User: The target is a DNA mismatch repair protein from Microbacterium, possibly a single domain of it.

Target sequence: MITMDTPELPALAWARVQVVGRGRWRVTDRSGRVLGHVHRVATDRGWRYAAERFHLASRSFRRLGEFWTPDEALECLRYQR

Starting antibody Fv, with the heavy (H:) and light (L:) chains each numbered sequentially: VH: QVQLQESGGGLVQPRGSLKLSCAASGFTFSIQTMNWVRQAPGKGLEWVARIDQFSDEQATYYADSVRDRFTISRDDSQSMLYLQMNNLKTEDTGIYYCVRVPLVSDGEYWGQGTTLTVSS VL: DIQLTQSPSSLAVSAGEKVTMNCKSSQNLLNSAFGKYYLAWYRQKPGQSPKLLIYWASNRASGVPDRFTGSGSGTDFTLTISSVQAEDLAVYYCKQWMIYVTFGGGTKLEIK

Predicted complex (target, then binder):
């Protein structure tokens, strides 16, 4: 968990969500492992939220998809590999 | 336990205004996308409005039938969701539900509803 | 916008009978990146708020009896109740959330 100069963010039962940029959030599980990012994407129909899986072995992010709500992007990170 | 309790419904004349409230408890409100859904008497469900949490400006979305007349808002410090309804029409009559749709797999929560009647 | 058409609009059956109802979408509801269909089923008993039964087309929500089964793919989806109980008297709605949110017109189930 990164707390220096970052506002304390609400926690989910299964994860913590931290702001790491404009329209970008880091998702970590309760043990502190980085699960991935959610970031806001502008479209002609409004905002969408992209989910990215962090792969520890390669230390890289892989895009999982885009969703109409940030809640669904988080759900994707929770259940998608 | 998650609870959503709507209030503020009533009888209003056409072109009038009314503000609905929804008190939320039992979850971290400030990180949840929130919705209003309505149901006219004897009719089906109609999504009305949504307000996102992750948006810097709390992005809002509206059904075409209410755009420019209704305003969804929230007060995260008090865990309250609001729907300001202006220039009301008889077709706005119905039960209005406050709906938390944060994670489908964790369950979807609906309030008991509050009734709006728009009548001369 | 994505339109959902439910059929039949109503039906009546005896307790213990099997019921099948359909929801047809104007567009494919598969989120290909996630691999899930964004189609859900709700039950609304008289005088009550809607209750989620099925999400992702075939996943039963927590606490929902196994007599409720969701199936289908693409644009065509089915809710089946294998042995109808008296408390299943309700209107059933499908919902999509691929693009905004749309509900079907409902199927009213009556128990003879």
């Amino acid at each position: 968990m990164i707390t220096m100069d970052t506002p304390e963010l609400p926690a989910l039962a299964w994860a913590r969500v931290q702001v790491v940029g404009r329209g970008r959030w880091r998702v970590t599980d309760r043990s502190g492992r980085v699960l991935g990012h959610v970031h806001r994407v502008a479209t002609d129909r409004g905002w969408r939220y992209a989910a990215e899986r962090f792969h520890l072995a390669s230390r890289s992010f892989r895009r999982l998809g885009e969703f109409w709500t940030p809640d669904e992007a988080l759900e994707c990170l929770r259940y998608q590999r | 336990q998650v609870q959503l309790q709507e209030s503020g419904g009533g009888l209003v004349q056409p072109r009038g205004s009314l503000k609905l409230s929804c008190a939320a408890s039992g979850f971290t409100f400030s990180i949840q996308t929130m919705n209003w859904v309505r149901q006219a008497p004897g009719k089906g469900l109609e999504w009305v409005a949504r307000i996102d949490q992750f948006s810097d400006e709390q992005a809002t979305y509206y059904a075409d039938s209410v755009r420019d007349r209704f305003t969804i808002s929230r007060d995260d410090s008090q865990s309250m969701l609001y729907l300001q309804m202006n220039n009301l029409k008889t077709e706005d009559t119905g039960i209005y539900y406050c709906v938390r749709v944060p994670l489908v797999s964790d369950g979807e929560y609906w309030g008991q509803g509050t009734t709006l009647t728009v009548s001369s | 916008d994505i339109q959902l058409t439910q059929s039949p609009s109503s039906l009546a059956v005896s307790a213990g009978e099997k019921v099948t109802m359909n929801c047809k979408s104007s567009q494919n509801l598969l989120n290909s990146a996630f691999g899930k269909y964004y189609l859900a089923w709700y039950r609304q008993k008289p005088g009550q708020s809607p209750k989620l039964l099925i999400y992702w087309a075939s996943n039963r929500a927590s606490g929902v009896p196994d007599r409720f089964t969701g199936s289908g793919s693409g644009t065509d989806f089915t809710l089946t109740i294998s042995s109808v109980q008296a408390e299943d008297l309700a209107v059933y709605y499908c919902k999509q959330w691929m693009i905004y949110v749309t509900f079907g017109g409902g199927t009213k189930l009556e128990i003879k």

Advisor: All structures and binding effects discussed here are computed predictions, and none is a measurement.

User: Briefly: what do H:F54→Y, H:P102→A, H:L103→N and L:F34→Y do to binding?

Advisor: They are predicted to impair it, so the starting design remains the reference. There, H:F54 rests on the target's W25 and P70, H:L103 on E75, and L:F34 on F67, C76 and Q80. Making these side chains more polar may weaken their packing, but the mutant has no reliable pose to check.

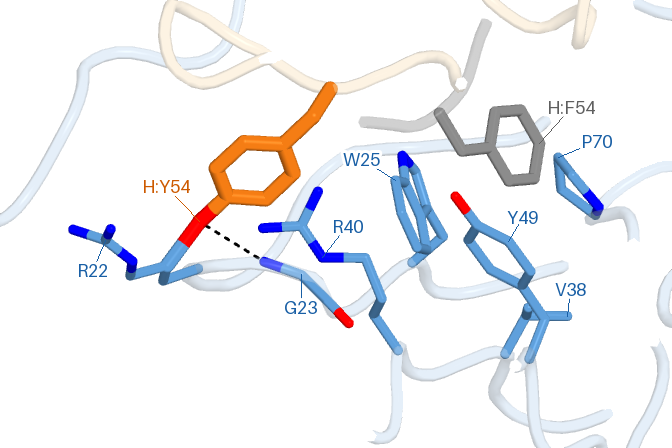
H:F54→Y near target W25 and P70, with the old side chain gray, the new one orange and target residues blue. Dashes in these pictures mark polar contacts in a single prediction; only those that persist from model to model count as bonds in the text.

User: Classify the effect of H:S105→I, L:F34→Y and L:Y38→F on binding as increased, decreased or unchanged.

Advisor: Roughly unchanged in the prediction, and the reference stays. Isoleucine cannot reproduce H:S105's side-chain hydrogen bonding at target E75, while both light-chain positions keep their aromatic rings near F67. The mutant's placement is uncertain, so this is only weak evidence of tolerance.

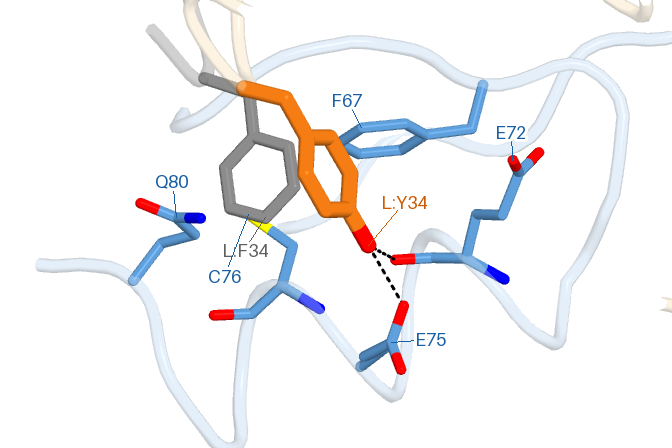
L:F34→Y beside target F67, C76 and Q80.

User: True or false: the mutant with H:D56→I and L:Y38→F binds less tightly than the reference.

Advisor: True, according to the prediction. H:D56 forms a salt bridge with target R40, which isoleucine cannot make. L:Y38→F also appears in the previous, neutral mutant, so suspicion falls on the lost charge, though no dependable pose confirms it.

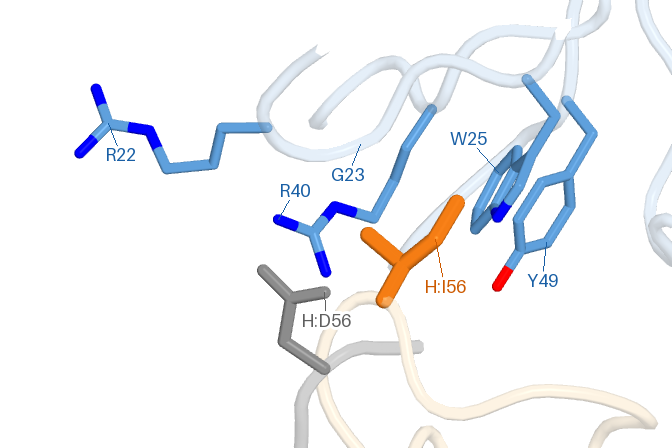
H:D56→I near target R40, overlaid on the reference pose.

User: Tighter or looser binding after H:P102→A, H:V104→I, L:W97→Y and L:Y100→H?

Advisor: Neither, really, as modelled, so none is kept. The two CDR-H3 residues only graze the target. L:W97 hydrogen-bonds to its E72 and L:Y100 to its R45 backbone. Their replacements can also donate hydrogen bonds, but the pose is too uncertain to show whether they do.

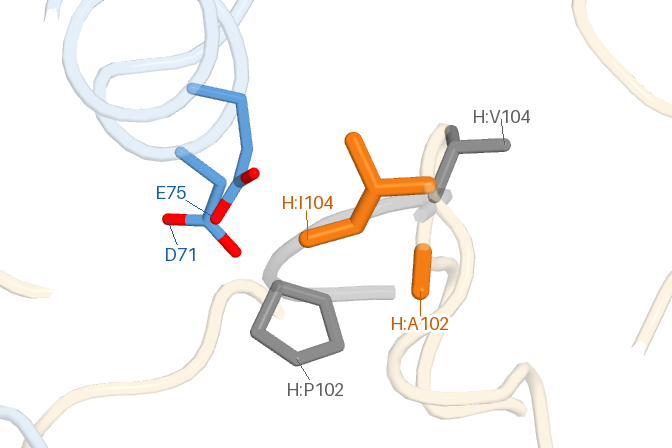
H:V104→I and H:P102→A near target D71 and E75.

User: Is this binder improved by H:D52→L, H:F54→H, L:Y38→F and L:I99→L?

Advisor: It appears not; predicted binding worsens. In CDR-H2, leucine cannot keep H:D52's hydrogen bond to target Y49, and histidine offers W25 and P70 a smaller, more polar ring. Either might matter, but the mutant has no well-defined pose.

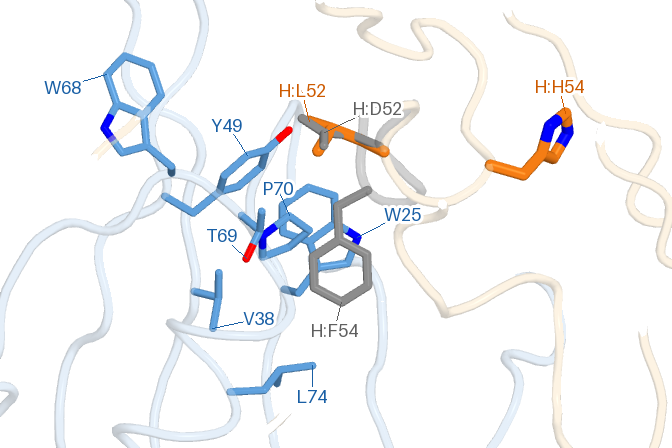
H:F54→H and H:D52→L near target W25, Y49 and P70, overlaid on the reference pose.

User: Briefly: H:S30→Y, H:F54→I and H:S105→N, and binding?

Advisor: The prediction is that they impair it. H:S30 only brushes target P10, and H:S105 hydrogen-bonds to E75. Isoleucine keeps H:54 hydrophobic but removes the flat ring against W25 and P70, so shape may count there. Without a trustworthy pose, that remains a guess.

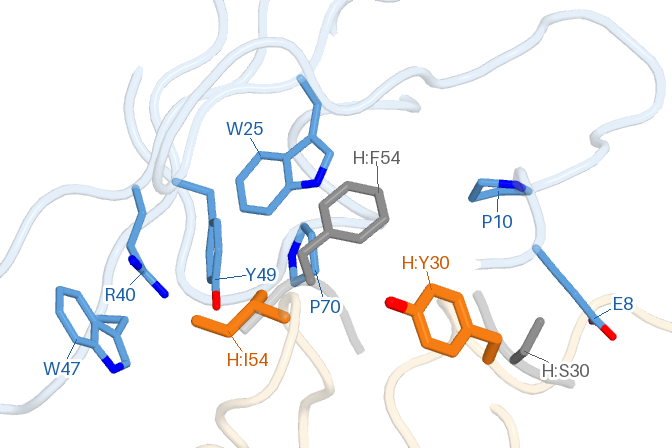
H:F54→I and H:S30→Y near target P10, W25 and P70.

User: How would you classify binding after H:I31→L, H:F54→Y, H:P102→I and L:F34→E?

Advisor: Decreased, in the model. H:I31 lies against target P10 and L12, and leucine is a mild change. More drastic is swapping L:F34's ring for a negative charge beside F67 and C76, near acidic E72 and E75. The pose is unresolved, so the cause is too.

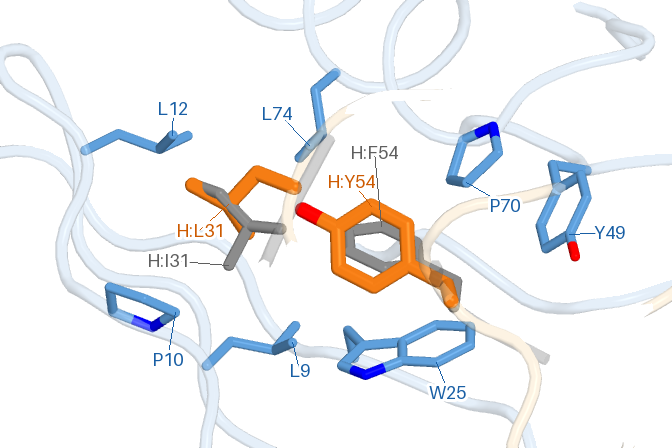
H:F54→Y and H:I31→L near target P10, L12, W25 and P70.

User: True or false: H:T33→Y, H:S105→I, L:W56→K and L:I99→L together make binding less tight.

Advisor: True, it is predicted to be less tight. H:T33 hydrogen-bonds to target D71 through both backbone and side chain, a close fit that tyrosine may crowd. Lysine also removes L:W56's broad surface against E75 and Y79. No convincing pose emerges to test either idea.

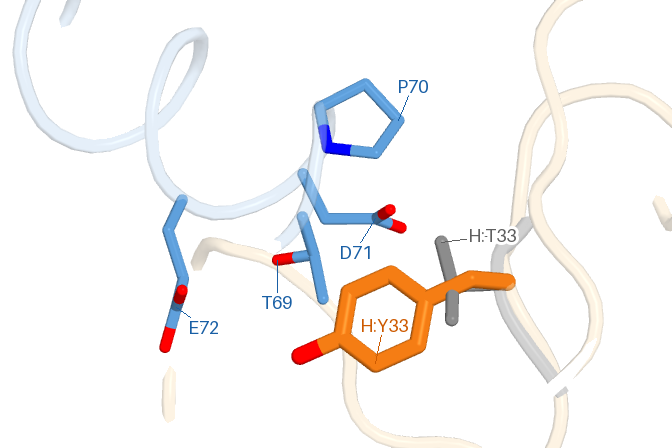
H:T33→Y near target D71, overlaid on the reference pose.

User: Tighter or looser with L:Y38→G, L:I99→E and L:Y100→P?

Advisor: Looser, by prediction. Glycine removes the ring that meets target F67 and E72, glutamate puts a charge where L:I99 meets W68, and proline could bend CDR-L3 where L:Y100 bonds to the R45 backbone. These are inferences, since the mutant cannot be placed reliably.

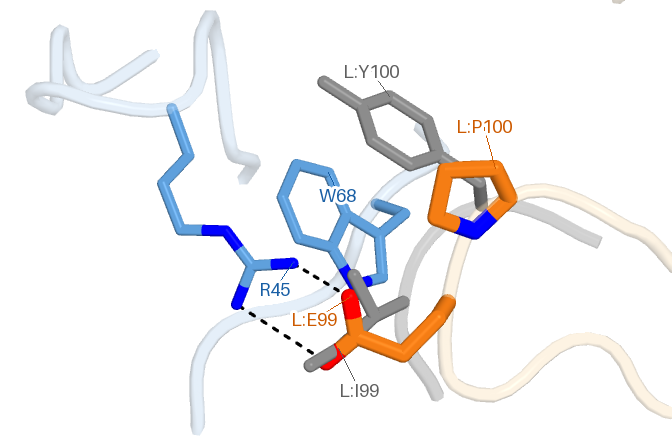
L:I99→E and L:Y100→P near target R45 and W68.

User: Do H:I31→F and L:I99→Q improve the binder?

Advisor: It appears so: predicted binding improves, and this mutant becomes the reference. H:31 moves from target P10 and L12 to L12 and V17, suggesting that the larger ring reaches further into a hydrophobic patch. L:99 trades W68 for R45, while H:D52 stops packing against Y49. The two replacements cannot be credited separately.

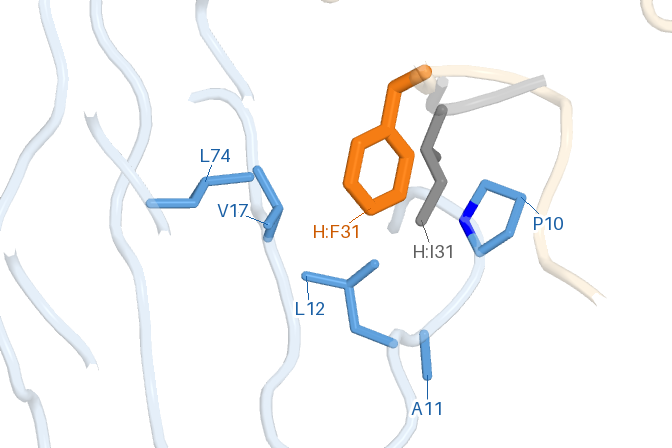
H:I31→F among target P10, L12 and V17.

User: Briefly: what about H:Q53→S and H:S105→P?

Advisor: They impair predicted binding severely. H:Q53 has no consistent contact in the new reference, whereas H:S105 hydrogen-bonds to target R78 and Y79. Proline has neither a hydroxyl nor a backbone NH and restricts the loop, making it the likelier cause, although the mutant's pose is uncertain.

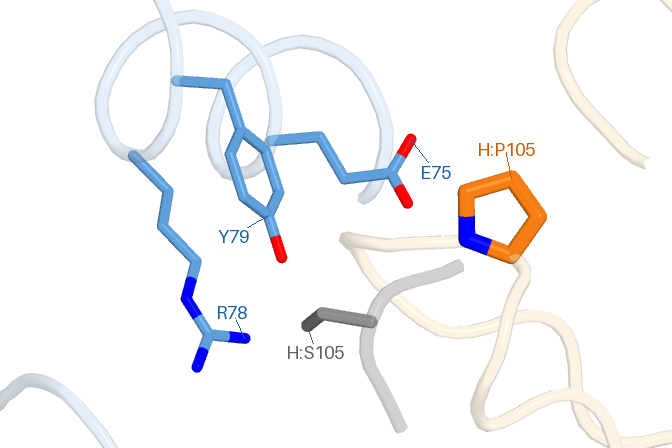
H:S105→P near target R78 and Y79, overlaid on the reference pose.

User: Classify binding after H:F54→Y, H:S55→K, H:E57→R and H:S105→A: increased, decreased or unchanged?

Advisor: Sharply decreased in the prediction, with no credible pose. H:E57 forms a salt bridge with target R40, so arginine could turn attraction into repulsion. Lysine adds more positive charge where H:S55 bonds to W25, and alanine removes H:S105's hydroxyl.

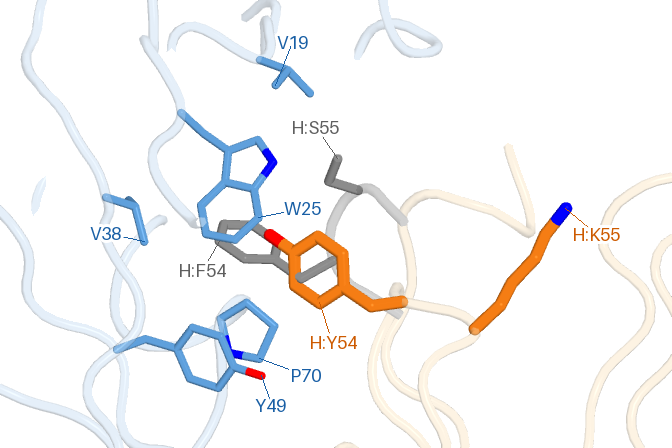
H:F54→Y and H:S55→K near target W25, V38 and Y49, overlaid on the reference pose.

User: True or false: the mutant with H:Q32→Y, H:S55→I and H:D56→P binds less tightly than the reference.

Advisor: False; it is predicted to bind more tightly and takes over as the reference. H:I55 adds nonpolar contact with target L9 and hydrogen-bonds to W25 through its backbone. H:D56 has already lost its steady contact, so proline probably costs little; it skims V19. H:Y32 stays marginal at D71. H:Q53 gains P70 and D71, while H:Y61 loses G46 and W47. A better-seated CDR-H2 may explain the net gain.

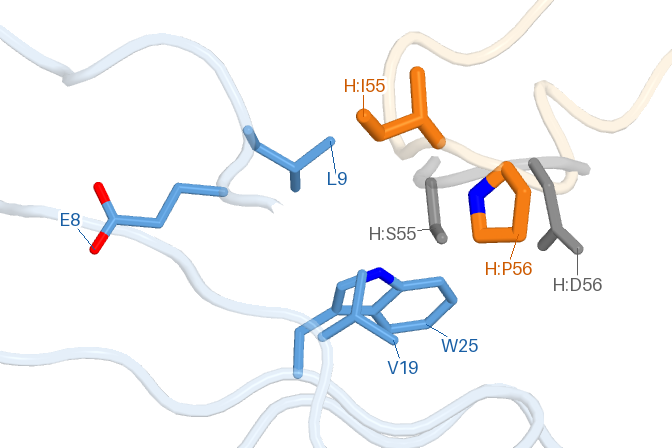
H:S55→I and H:D56→P near target L9, V19 and W25.

User: Tighter or looser after H:S30→D, H:D52→M, L:A33→G and L:M98→L?

Advisor: Much looser, as modelled. H:D52 hydrogen-bonds to target Y49 and sits against P70, and methionine is longer and a poor substitute for that bond. H:S30 touches P10 and L:A33 touches G65, while L:M98 is peripheral. With no settled pose, the loss cannot be assigned.

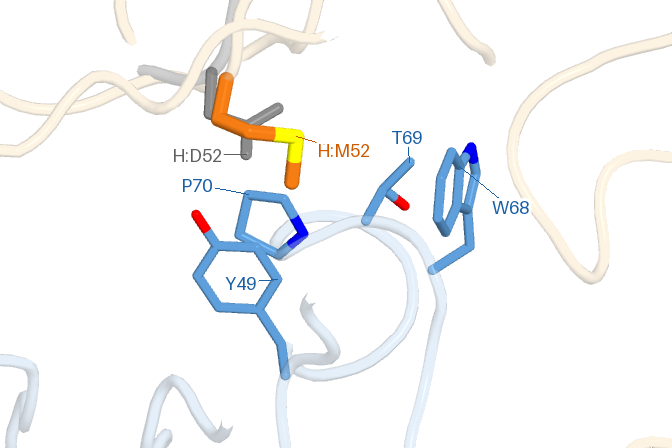
H:D52→M near target Y49 and P70, overlaid on the reference pose.

User: Is the binder improved by H:Q53→S, H:E57→P, H:V104→L and L:M98→V?

Advisor: It appears so, by a large predicted margin, making this the new reference. H:57 leaves target G23 and W25 to lay its proline against R40 and W47. H:L104 keeps the backbone hydrogen bond to E75 and reaches Y79. H:S53 rests on D71 without glutamine's hydrogen bond, and L:V98 hardly participates.

The pose also shifts: H:F31 leaves P10 and A11 and gains D71, L74 and E75. The benefit may come from this overall refitting. H:Q53→S also occurs in a much weaker mutant, so its partners evidently matter.

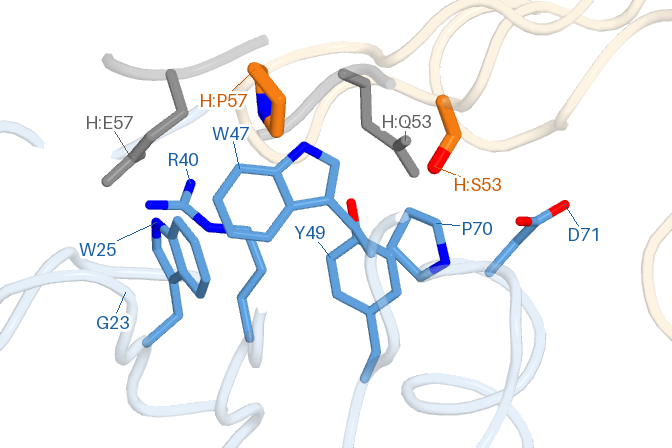
H:E57→P and H:Q53→S near target R40, W47 and D71.

User: Briefly: H:F31→Y, H:F54→K and L:A33→S, and binding?

Advisor: They are predicted to impair it greatly. H:F31 nestles among target L12, W14, D71, L74 and E75, but tyrosine reaches only A11 and L12. H:F54 now fills a hydrophobic patch of L9, P10, L12, V17 and L74, which lysine scarcely contacts. L:S33 gains a hydrogen bond to the E66 backbone, apparently too little to offset the lost packing.

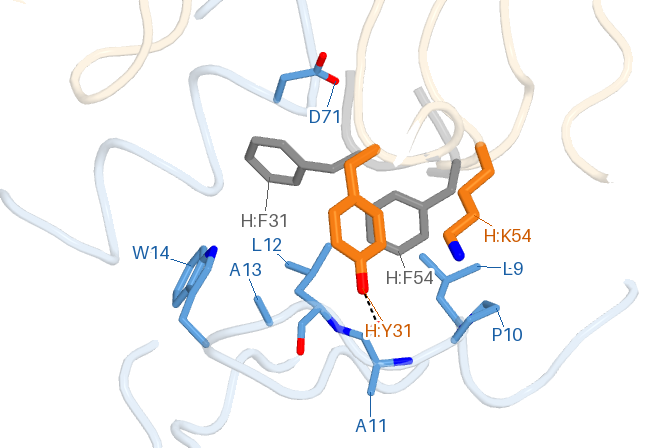
H:F31→Y and H:F54→K near target L9, P10, L12 and W14.

User: Is binding increased, decreased or unchanged by H:F31→H, H:I55→W and H:L103→N?

Advisor: Greatly decreased, by prediction. Histidine makes H:31 more polar, tryptophan may be too bulky where H:I55 meets target W25 and P70, and asparagine gives up H:L103's nonpolar surface against D71, E72 and E75. The pose is too doubtful to distinguish these explanations.

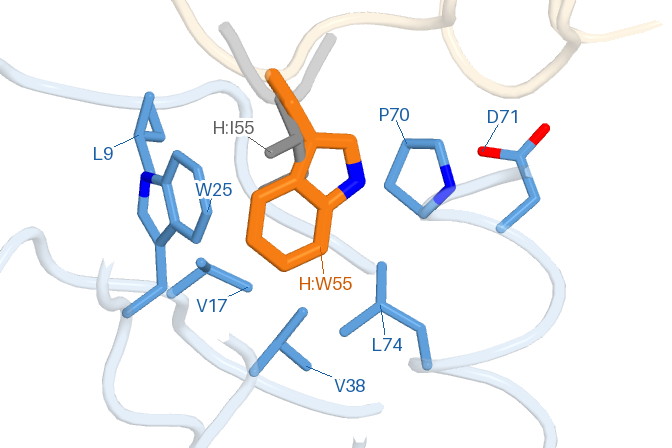
H:I55→W near target W25 and P70.

User: True or false: H:F31→T, L:N31→S and L:Y38→W leave binding less tight.

Advisor: True, far less tight in the model. Of H:F31's target contacts, threonine keeps only L12. L:S31 loses asparagine's contact with F67, and L:W38 just grazes E72, without tyrosine's hydrogen bond. The interface thins on both chains, which plausibly explains the drop.

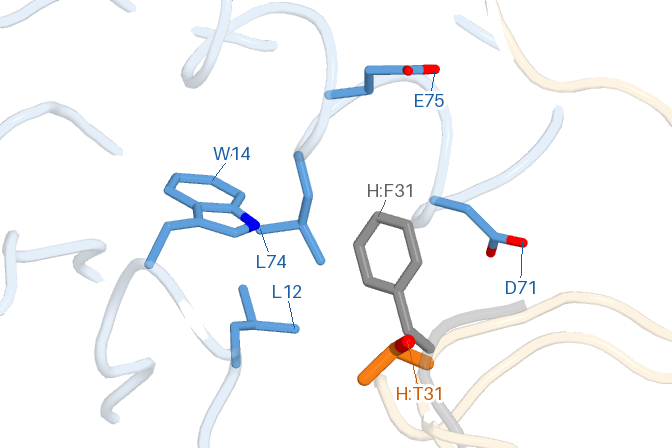
H:F31→T near target L12, W14 and L74.

User: Which design is best overall?

Advisor: The current reference, which has a confidently modelled interface and is predicted to bind far better than the start. It carries H:I31→F, H:Q32→Y, H:Q53→S, H:S55→I, H:D56→P, H:E57→P, H:V104→L, L:M98→V and L:I99→Q.

Its sequence is: VH: QVQLQESGGGLVQPRGSLKLSCAASGFTFSFYTMNWVRQAPGKGLEWVARIDSFIPPQATYYADSVRDRFTISRDDSQSMLYLQMNNLKTEDTGIYYCVRVPLLSDGEYWGQGTTLTVSS VL: DIQLTQSPSSLAVSAGEKVTMNCKSSQNLLNSAFGKYYLAWYRQKPGQSPKLLIYWASNRASGVPDRFTGSGSGTDFTLTISSVQAEDLAVYYCKQWVQYVTFGGGTKLEIK

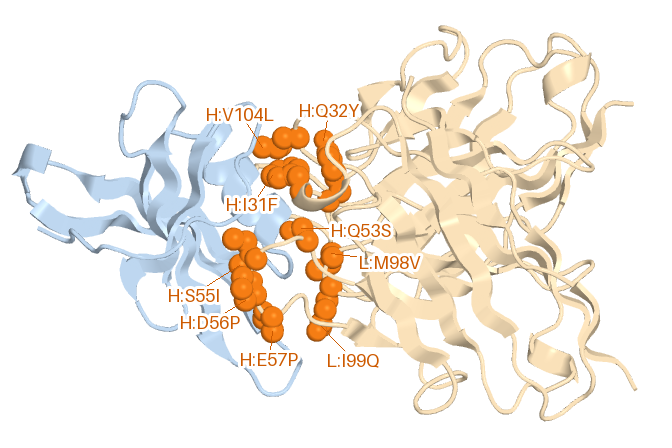
The final complex, with the target pale blue, the binder pale orange and side chains that differ from the start as orange spheres.

User: What does this target want from a binder?

Advisor: The predictions favor phenylalanine at H:31 and H:54, covering the hydrophobic surface around the target's L12 and L74. Beside them, they favor compact nonpolar residues, H:I55, H:P56 and H:P57, against W25, R40 and W47.

Along the target's helix, small hydroxyl side chains at H:33 and H:105 bond to D71 and E75, while leucines at H:103 and H:104 cover the stretch from D71 to Y79. In the light chain, L:F34 covers F67, L:Y38 bonds to E72, and L:Q99 and L:Y100 bond to the R45 backbone.

The predictions disfavor smaller or more polar substitutes for H:F31, any tested substitute for H:F54, positive charge in CDR-H2, hydrophobic replacements for H:D52, bulky rings at H:33 or H:55, and proline at H:105. Every mutant combines replacements, so these preferences are inferences, least certain where the pose is unresolved.